# Reading an antibody interface with an ABM domain protein

A tryptophan on one of the target's strands is the landmark of this site, which spans helix, strand and loop and is rich in charged side chains. The target is an ABM domain-containing protein from the Terrabacteria group, and the binder is an antibody Fv. Every structure and binding outcome here comes from computation, with no experiment behind it.

Target sequence: MYGTVARIRPKPGQEKAIVALQEEWSKTRKPKAKGAIAGYLYKLDKKPDEMVLVAVFQDKKTYMANADDPEQDRWYRRFRALLQADPVWEDGEVIAGG

Starting design: VH: QVQLQQSGAELVRPGTSVKISCKASGYSLTNFFIGWVKQRPGHGLEWIGDIDPGDGDTNYNEKFKGKATLTADTSSSTAYMQLSSLTSEDSAVYFCATRPQRNRYWGQGTTLTVSS VL: DIQMTQSSSSFSVSLGDRTTITCKASEDIDIYLAWFQQKPGNAPRLLISGASNRETGVPSRFSGSGSGKDYTLSITSLQTEDVATYYCQQRYTDPLTFGGGTKLEIK

The two are predicted to dock like this:
Amino acid sequence: MYGTVARIRPKPGQEKAIVALQEEWSKTRKPKAKGAIAGYLYKLDKKPDEMVLVAVFQDKKTYMANADDPEQDRWYRRFRALLQADPVWEDGEVIAGG
Amino acid sequence: QVQLQQSGAELVRPGTSVKISCKASGYSLTNFFIGWVKQRPGHGLEWIGDIDPGDGDTNYNEKFKGKATLTADTSSSTAYMQLSSLTSEDSAVYFCATRPQRNRYWGQGTTLTVSS
Amino acid sequence: DIQMTQSSSSFSVSLGDRTTITCKASEDIDIYLAWFQQKPGNAPRLLISGASNRETGVPSRFSGSGSGKDYTLSITSLQTEDVATYYCQQRYTDPLTFGGGTKLEIK
């Protein structure tokens, strides 16, 4: 499995809109994103103006294919509009889990 | 593959306006924000602003408010930047660029020369 | 707005040498930093995002480091194709802002 842990800085007041976009991704994009396994959105206790987005894919190939997909870019444009900065992507292999 | 093709070099007089185009091919223009960057020798790179082509929403660097106007025409897959009340300080190379999730695509640049 | 300062405007370096380029932010940008390379006549090219994450296709001789306000781009074993101007950019808050650039020249 392969994926990302991404730091994001939402615009003030946009938490519900970001949650709605993540839920929309799960309903409309995930069935079409080959290899997509899971997605999580964390609200950080110590940095309340930041969130963490976790995405897990079957392998690096399917993760990178989604990242290069024009339909993913269309969803991302809407997501980025709710942020005050570009995300910090920390991509990596999942080496353990439960 | 996304390509951004900008309009050609412009030679204009002070006090006039100019409109620079940025045409996207390969993907729909509505997949991206389109950002604009100014480059002058000795001044480096300056972000001017960006536009959401889907609804026309813009975000400008305060330095360029009133100087630059960003628009987009999704039917022609083209973004535009209009620069008004031109002075010699507006002489620069102007780039359009996208900020997709991972990749960044840039136009080739448009040289603007403002000369009396 | 966040000001980005690159204290050196140019370096003269020999092929094969190691060099470093520094960038200072006017406020804490917590690794929301990118590095760009620009060769004459070309658009800028993204090299590094998130302060240290090399973009696809970027040679391993490029590396980034730093946190808070202070960031560094390192180029080991300098090649002729690395002669360019290098810009940092903060991605912590809009408007995204660039440093003034650092030009690498060959001795």
């Amino acid at each position: 499995m392969y994926g990302t842990v991404a730091r994001i800085r939402p615009k003030p007041g946009q938490e519900k809109a970001i949650v709605a976009l993540q839920e929309e991704w799960s309903k409309t994009r995930k069935p079409k994103a080959k290899g997509a396994i899971a997605g999580y959105l964390y609200k950080l206790d110590k940095k309340p103006d930041e969130m963490v987005l976790v995405a897990v894919f079957q392998d690096k190939k399917t993760y990178m294919a989604n990242a290069d997909d024009p339909e993913q870019d269309r969803w991302y444009r809407r997501f980025r509009a709710l942020l005050q900065a570009d995300p910090v992507w920390e991509d990596g292999e999942v080496i353990a889990g439960g | 593959q996304v390509q951004l093709q900008q309009s050609g070099a412009e030679l204009v007089r002070p006090g006039t306006s100019v409109k620079i185009s940025c045409k996207a091919s390969g993907y729909s223009l509505t997949n991206f924000f389109i950002g604009w960057v100014k480059q002058r020798p000795g001044h480096g790179l300056e972000w001017i602003g960006d536009i959401d082509p889907g609804d026309g929403d813009t975000n400008y660097n305060e330095k360029f408010k009133g100087k630059a106007t960003l628009t987009a025409d999704t039917s022609s897959s083209t973004a535009y930047m209009q620069l008004s009340s031109l002075t010699s300080e507006d002489s620069a190379v102007y780039f359009c660029a996208t900020r997709p999730q991972r990749n960044r695509y840039w136009g080739q640049g448009t040289t603007l020369t403002v000369s009396s | 707005d966040i000001q980005m300062t690159q204290s050196s405007s140019s370096f003269s370096v020999s092929l094969g040498d190691r060099t470093t380029i520094t960038c200072k932010a006017s406020e804490d940008i917590d690794i929301y930093l990118a590095w760009f390379q620009q060769k004459p006549g070309n658009a800028p090219r993204l090299l590094i995002s998130g302060a240290s994450n090399r973009e696809t296709g970027v040679p391993s001789r490029f590396s980034g480091s730093g946190s808070g306000k202070d960031y560094t781009l390192s180029i080991t074993s300098l090649q002729t194709e690395d002669v360019a101007t290098y810009y940092c950019q903060q991605r912590y808050t809009d408007p995204l802002t660039f440093g003034g650039g650092t030009k690498l020249e060959i001795k």

Binder residues are marked HC or LC, for heavy or light chain, and unmarked residues are the target's. Numbering runs sequentially along each chain. Each mutant is compared with the parent sequence, the best design so far.

## The charged surface and Trp89

HC Asp52 forms a salt bridge with Arg77, while LC Arg91 holds Asp86 by charge, packing and a backbone hydrogen bond. True or false: changing HC aspartate 52 to proline and LC arginine 91 to lysine costs binding? True, predicted binding falls. The proline finds no steady partner, the lysine only grazes Ala85 and Asp86, and LC Asp94 loses its bonds to Arg80 and Gln84. Either mutation could be responsible.

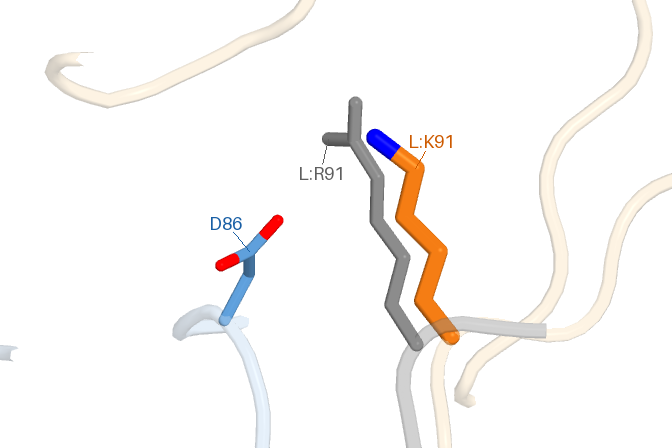
LC arginine 91 to lysine beside Asp86, with the old side chain gray, the new one orange and the target blue. Only one of the repeated predictions is pictured each time, with dashes for its possible hydrogen bonds; the description keeps to bonds found in a majority of the models.

HC Arg102 lies against Tyr63 and Trp89, hydrogen-bonds to Tyr63 and pairs with Asp91. Is HC arginine 102 to lysine worth pursuing? Not for binding in this parent sequence, as the prediction is about the same. Lysine keeps those contacts and also reaches Ala67, so either long, positive side chain seems to serve.

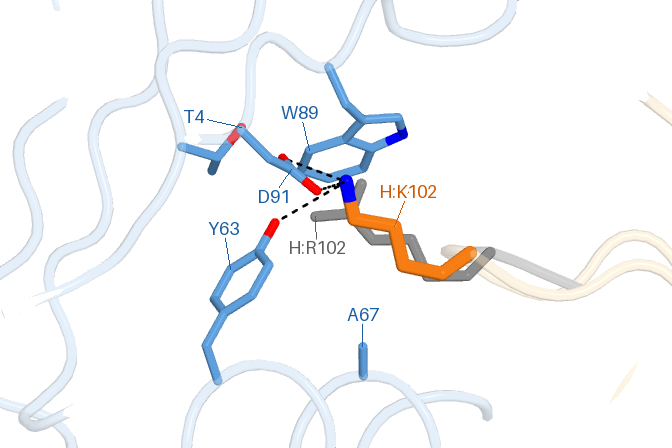
HC arginine 102 to lysine among Tyr63, Ala67, Trp89 and Asp91.

HC Arg104 makes a salt bridge with Asp86. Does HC arginine 104 to proline reduce binding? No, predicted binding holds, and the parent sequence stays. Proline has no lasting target contact, so the bridge appears dispensable, perhaps because other binder arginines also pair with Asp86.

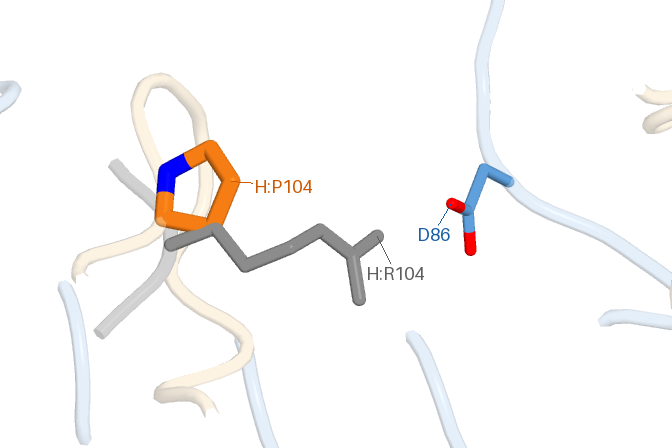
HC arginine 104 to proline, shown with Asp86.

## Aromatic rings at Pro70 and Val88

HC Tyr27 rests on Pro70 and hydrogen-bonds to the backbone of Asp68. HC tyrosine 27 to isoleucine: keep or toss? Toss, since modelled binding worsens. Isoleucine makes no steady contact, HC Asn31 loses its bond to Arg74, and LC Arg91 loses its packing and salt bridge with Asp86. A flat ring may fit against proline in a way a shorter, branched side chain cannot.

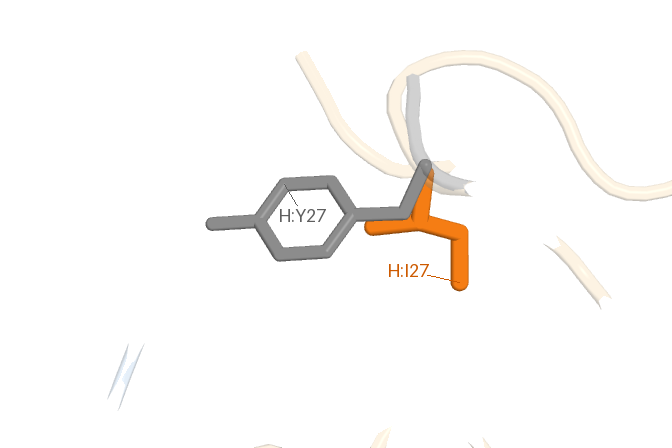
HC tyrosine 27 to isoleucine, with the old binder laid onto the new pose and no target residue close enough to draw.

LC Tyr32 leans on Arg9 and Val88 and hydrogen-bonds to Glu50. True or false: LC tyrosine 32 to phenylalanine costs binding? False, it gains predicted binding, and this mutant becomes the parent sequence. The Glu50 bond goes, as does the packing of HC Arg102 against Tyr63, but the ring now meets Arg7 and Ala85 as well. Broader packing probably outweighs a hydrogen bond that water could also supply.

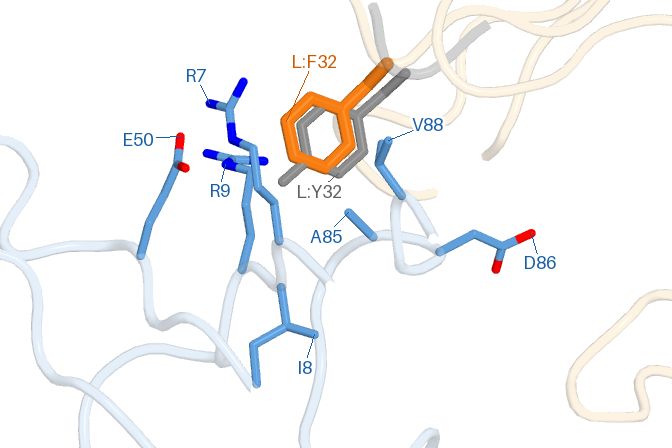
LC tyrosine 32 to phenylalanine among Arg7, Arg9, Glu50, Ala85 and Val88.

LC Phe32 now covers that patch, while HC Arg99 pairs with Asp86 but sits near the like charge of Arg80. Is a mutant with HC arginine 99 to lysine and LC phenylalanine 32 to glutamine worth pursuing? No, it is predicted to bind far worse. Lysine merely brushes Tyr76 and Asp86, glutamine retains only Val88, and other contacts with Arg77, Asp86 and Arg9 disappear. Losing the ring is a plausible cause, though this pair cannot establish it.

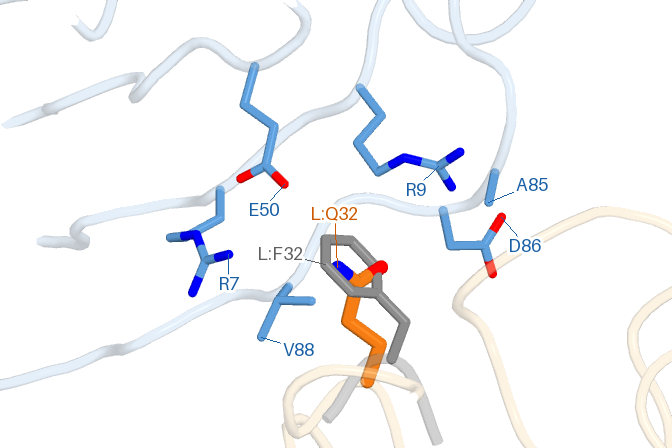
LC phenylalanine 32 to glutamine among Arg7, Arg9, Ala85 and Val88.

## The strands and their neighboring loops

HC Gln101 nestles against Tyr76 and Trp89, with hydrogen bonds to Gln72 and, through its backbone, to Asp73 and Trp89. LC Asp30 forms salt bridges with Arg7 and Lys47. Does combining HC glutamine 101 to valine with LC aspartate 30 to threonine reduce binding? Yes, the computed loss is large. Valine has no stable contact, threonine scarcely reaches Lys47 and Glu50, and the LC loosens at Asp86 and Arg9. Both mutations remove polar interactions, so their shares are unknown.

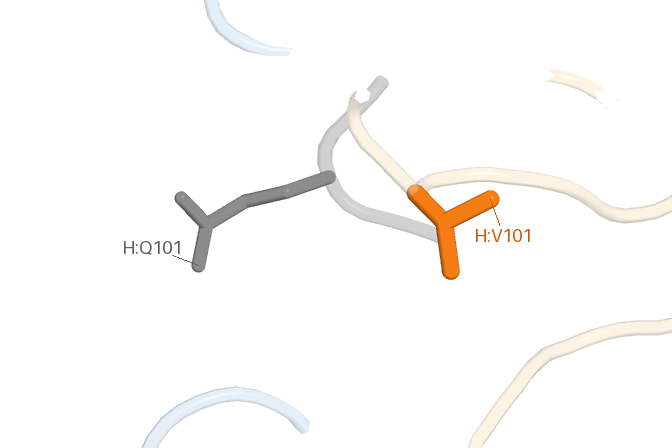
HC glutamine 101 to valine, with the old binder laid onto the new pose and no target residue close enough to draw.

LC Asp94 pairs with Arg80 and lies against Gln84, bonding backbone to backbone. LC aspartate 94 to glycine: keep or toss? Toss, because predicted binding drops steeply. Glycine only skims Gln84, LC Arg91 loses its backbone bond and packing with Asp86, and LC Thr93 loses its bond to Arg9. Removing the charge while adding flexibility probably unsettles the whole loop.

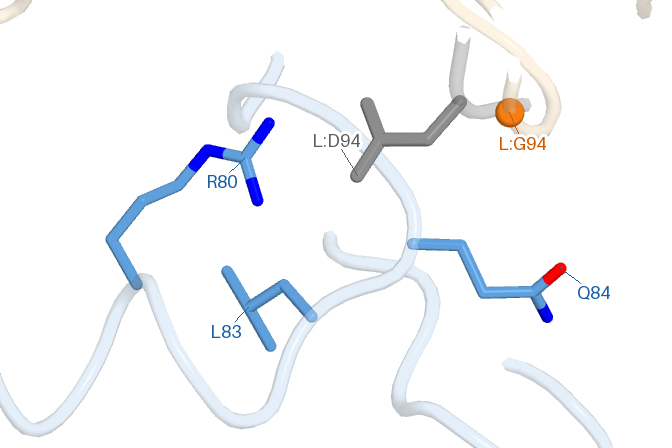
LC aspartate 94 to glycine beside Arg80, Leu83 and Gln84.

Return to LC Phe32, set against Arg7, Arg9, Ala85 and Val88. True or false: LC phenylalanine 32 to asparagine costs binding? True, and the predicted cost is large. The mutant cannot be placed on the target with confidence, so its contacts are unknown. A small amide presumably cannot replace the ring's broad surface, which also fits the glutamine result.

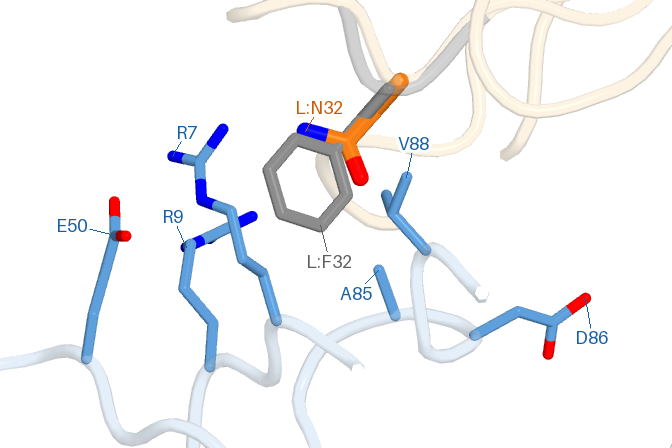
LC phenylalanine 32 to asparagine, shown with Arg7, Arg9, Ala85 and Val88.

LC Tyr92 lies along Arg9 and hydrogen-bonds to it through its own backbone. Is LC tyrosine 92 to arginine worth pursuing? No, it is expected to bind far worse. Arginine keeps those contacts and even adds salt bridges with Asp49 and Glu50, but it brings a positive charge beside Arg9. Repulsion and the cost of stripping water from charges may exceed what the bridges return.

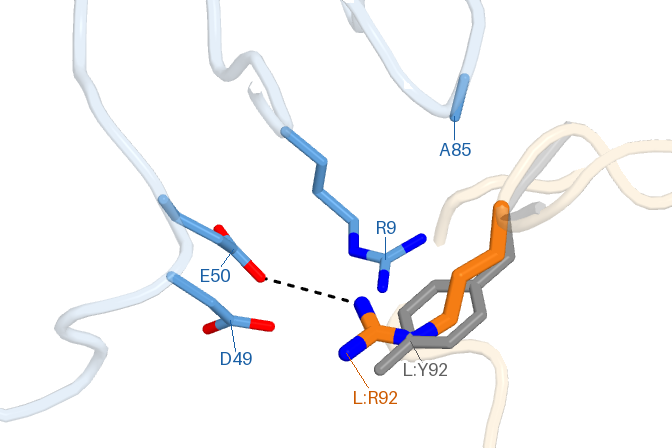
LC tyrosine 92 to arginine near Arg9, Asp49 and Glu50.

LC Leu96 makes only glancing contact with Arg80 and Asp86. Does LC leucine 96 to tyrosine reduce binding? Yes, modelled binding declines. Tyrosine meets Ala85 and hydrogen-bonds to Arg80 and the Asp86 backbone. However, LC Arg91 loses its backbone bond and packing with Asp86, and LC Thr93 its bond to Arg9. The larger side chain seems to gain contacts at its neighbors' expense.

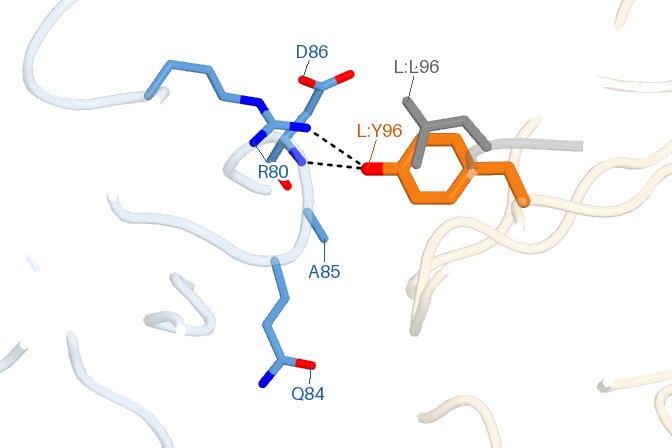
LC leucine 96 to tyrosine among Arg80, Gln84, Ala85 and Asp86.

## The helical face

In the current parent sequence, HC Arg102 still bonds to Tyr63 and Asp91 and rests on Trp89, but no longer lies snugly against Tyr63. HC arginine 102 to lysine, in this setting: keep or toss? Keep, as predicted binding improves, making this the parent sequence. Lysine preserves those interactions and restores the Tyr63 packing, while LC Leu96 settles against Asp86. It may help now because it recovers a contact that the starting design still had.

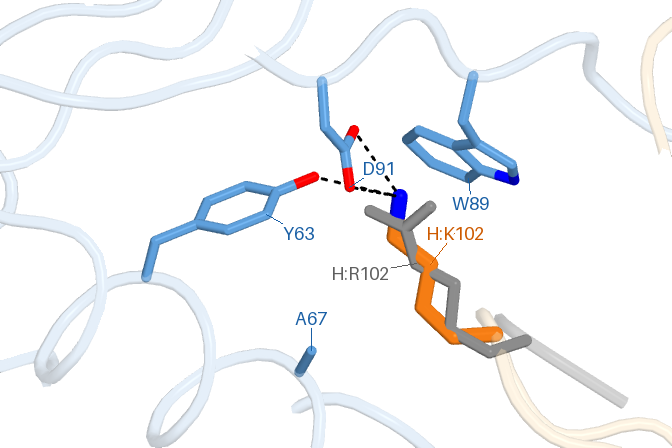
HC arginine 102 to lysine beside Tyr63, Ala67, Trp89 and Asp91.

HC Asn31 touches Pro70 and hydrogen-bonds to Arg74. True or false: HC asparagine 31 to tyrosine costs binding? True, computed binding weakens. Tyrosine lies against Pro70 and Arg74 and bonds to Glu71, but the Arg74 hydrogen bond is gone, along with the packing of LC Leu96 against Asp86. The exchange apparently gives up more than it gains.

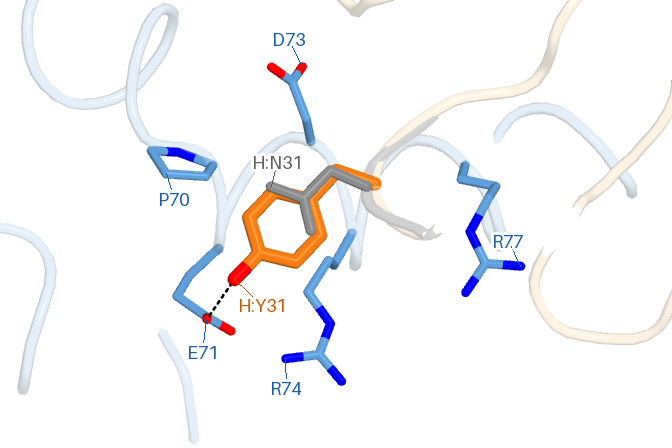
HC asparagine 31 to tyrosine near Pro70, Glu71 and Arg74.

HC Tyr27 still engages Pro70 and the Asp68 backbone, while HC Arg99 now sits near Arg80 without a salt bridge. Is HC tyrosine 27 to histidine, together with HC arginine 99 to lysine, worth pursuing? Yes, it is predicted to bind better, and both mutations enter the parent sequence. Histidine keeps a ring on Pro70 without the Asp68 bond, lysine just grazes Tyr76, and HC Asn31 loses its bond to Arg74. Less repulsion from Arg80 may contribute, but neither mutation is tested alone.

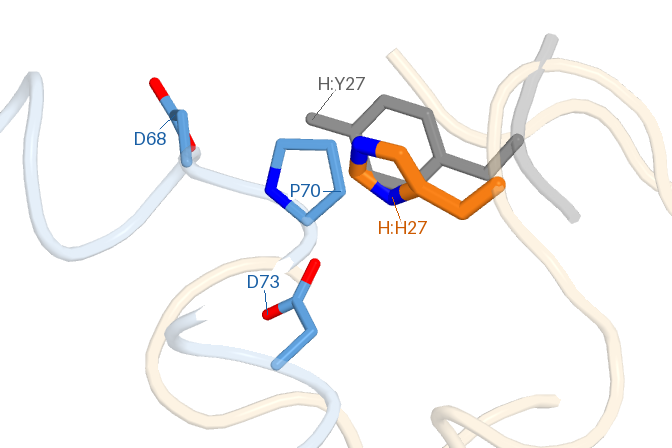
HC tyrosine 27 to histidine beside Asp68, Pro70 and Asp73.

HC Asn31 now simply rests against Arg74. Does HC asparagine 31 to tyrosine reduce binding here? No, predicted binding holds, and the parent sequence keeps its asparagine. Tyrosine again contacts Pro70, Arg74 and Glu71. This time there is no Arg74 hydrogen bond to forfeit, which may be why the exchange comes out even.

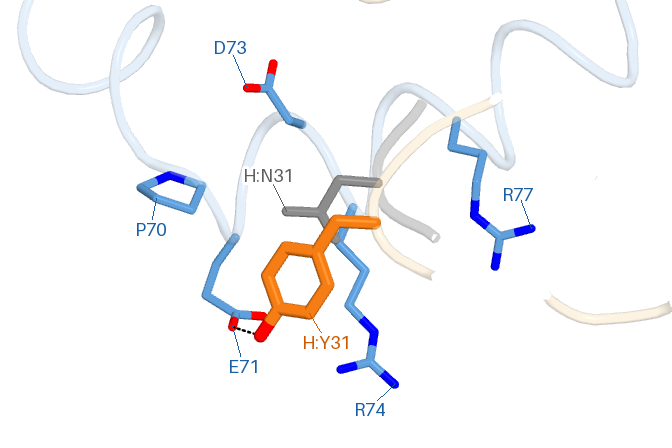
HC asparagine 31 to tyrosine, shown with Pro70, Glu71 and Arg74.

## The basic patch at Arg7 and Lys47

LC Asp30 pairs with Arg7 and Lys47 but lies near the like charge of Glu50. LC aspartate 30 to serine: keep or toss? Toss, since modelled binding is far worse. Serine manages only a hydrogen bond to Lys47, LC Phe32 slips off Ala85, and LC Arg91 loosens at Asp86. The salt bridges appear to outweigh any repulsion from Glu50, consistent with the earlier mutant carrying threonine here.

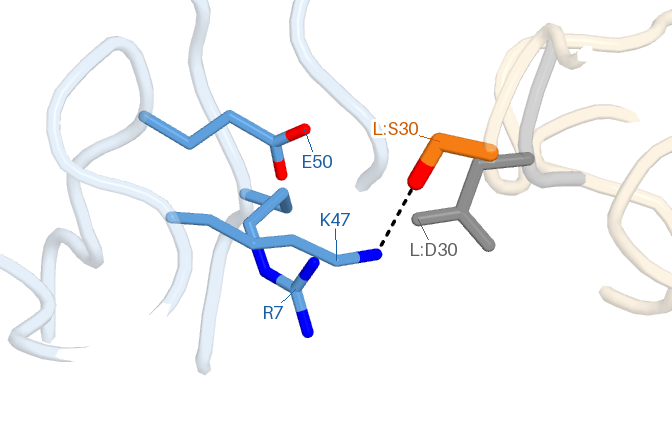
LC aspartate 30 to serine beside Arg7, Lys47 and Glu50.

## The whole interface

The best design carries LC tyrosine 32 to phenylalanine, HC arginine 102 to lysine, HC tyrosine 27 to histidine and HC arginine 99 to lysine. It is predicted to bind far better than the start, and its interface is modelled with confidence.

Final design: VH: QVQLQQSGAELVRPGTSVKISCKASGHSLTNFFIGWVKQRPGHGLEWIGDIDPGDGDTNYNEKFKGKATLTADTSSSTAYMQLSSLTSEDSAVYFCATKPQKNRYWGQGTTLTVSS VL: DIQMTQSSSSFSVSLGDRTTITCKASEDIDIFLAWFQQKPGNAPRLLISGASNRETGVPSRFSGSGSGKDYTLSITSLQTEDVATYYCQQRYTDPLTFGGGTKLEIK

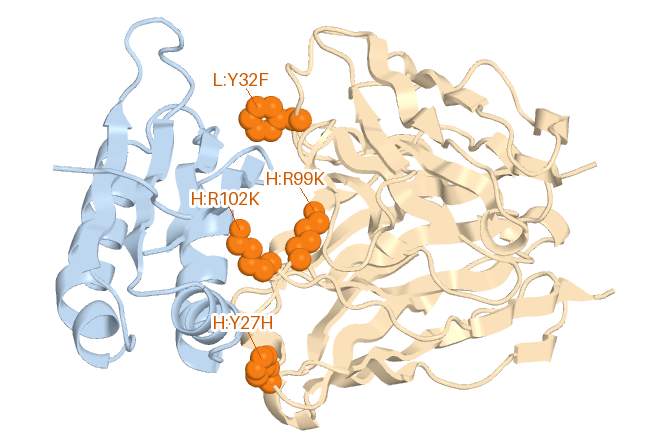
The final complex, with the target pale blue, the binder pale orange and side chains that differ from the start as orange spheres.

So what does this target want? On the light chain, the predictions favor acidic side chains at LC 30, facing Arg7 and Lys47, and at LC 94, facing Arg80. They favor a nonpolar ring at LC 32, tyrosine over arginine at LC 92, and leucine over tyrosine at LC 96. The backbone bond between LC Arg91 and Asp86 looks worth protecting, since many mutants with weaker predicted binding lose it.

On the heavy chain, they favor a ring at HC 27 against Pro70 and a long, positive side chain at HC 102, preferably lysine once LC Phe32 is present. Glutamine at HC 101 and aspartate at HC 52 are sensible to retain, as is lysine at HC 99 alongside HC His27, though that evidence comes only from paired mutations. The salt bridge from HC 104 appears optional.

The predictions argue against polar amides at LC 32, a positive charge beside Arg9, glycine at LC 94, and new contacts that displace established ones.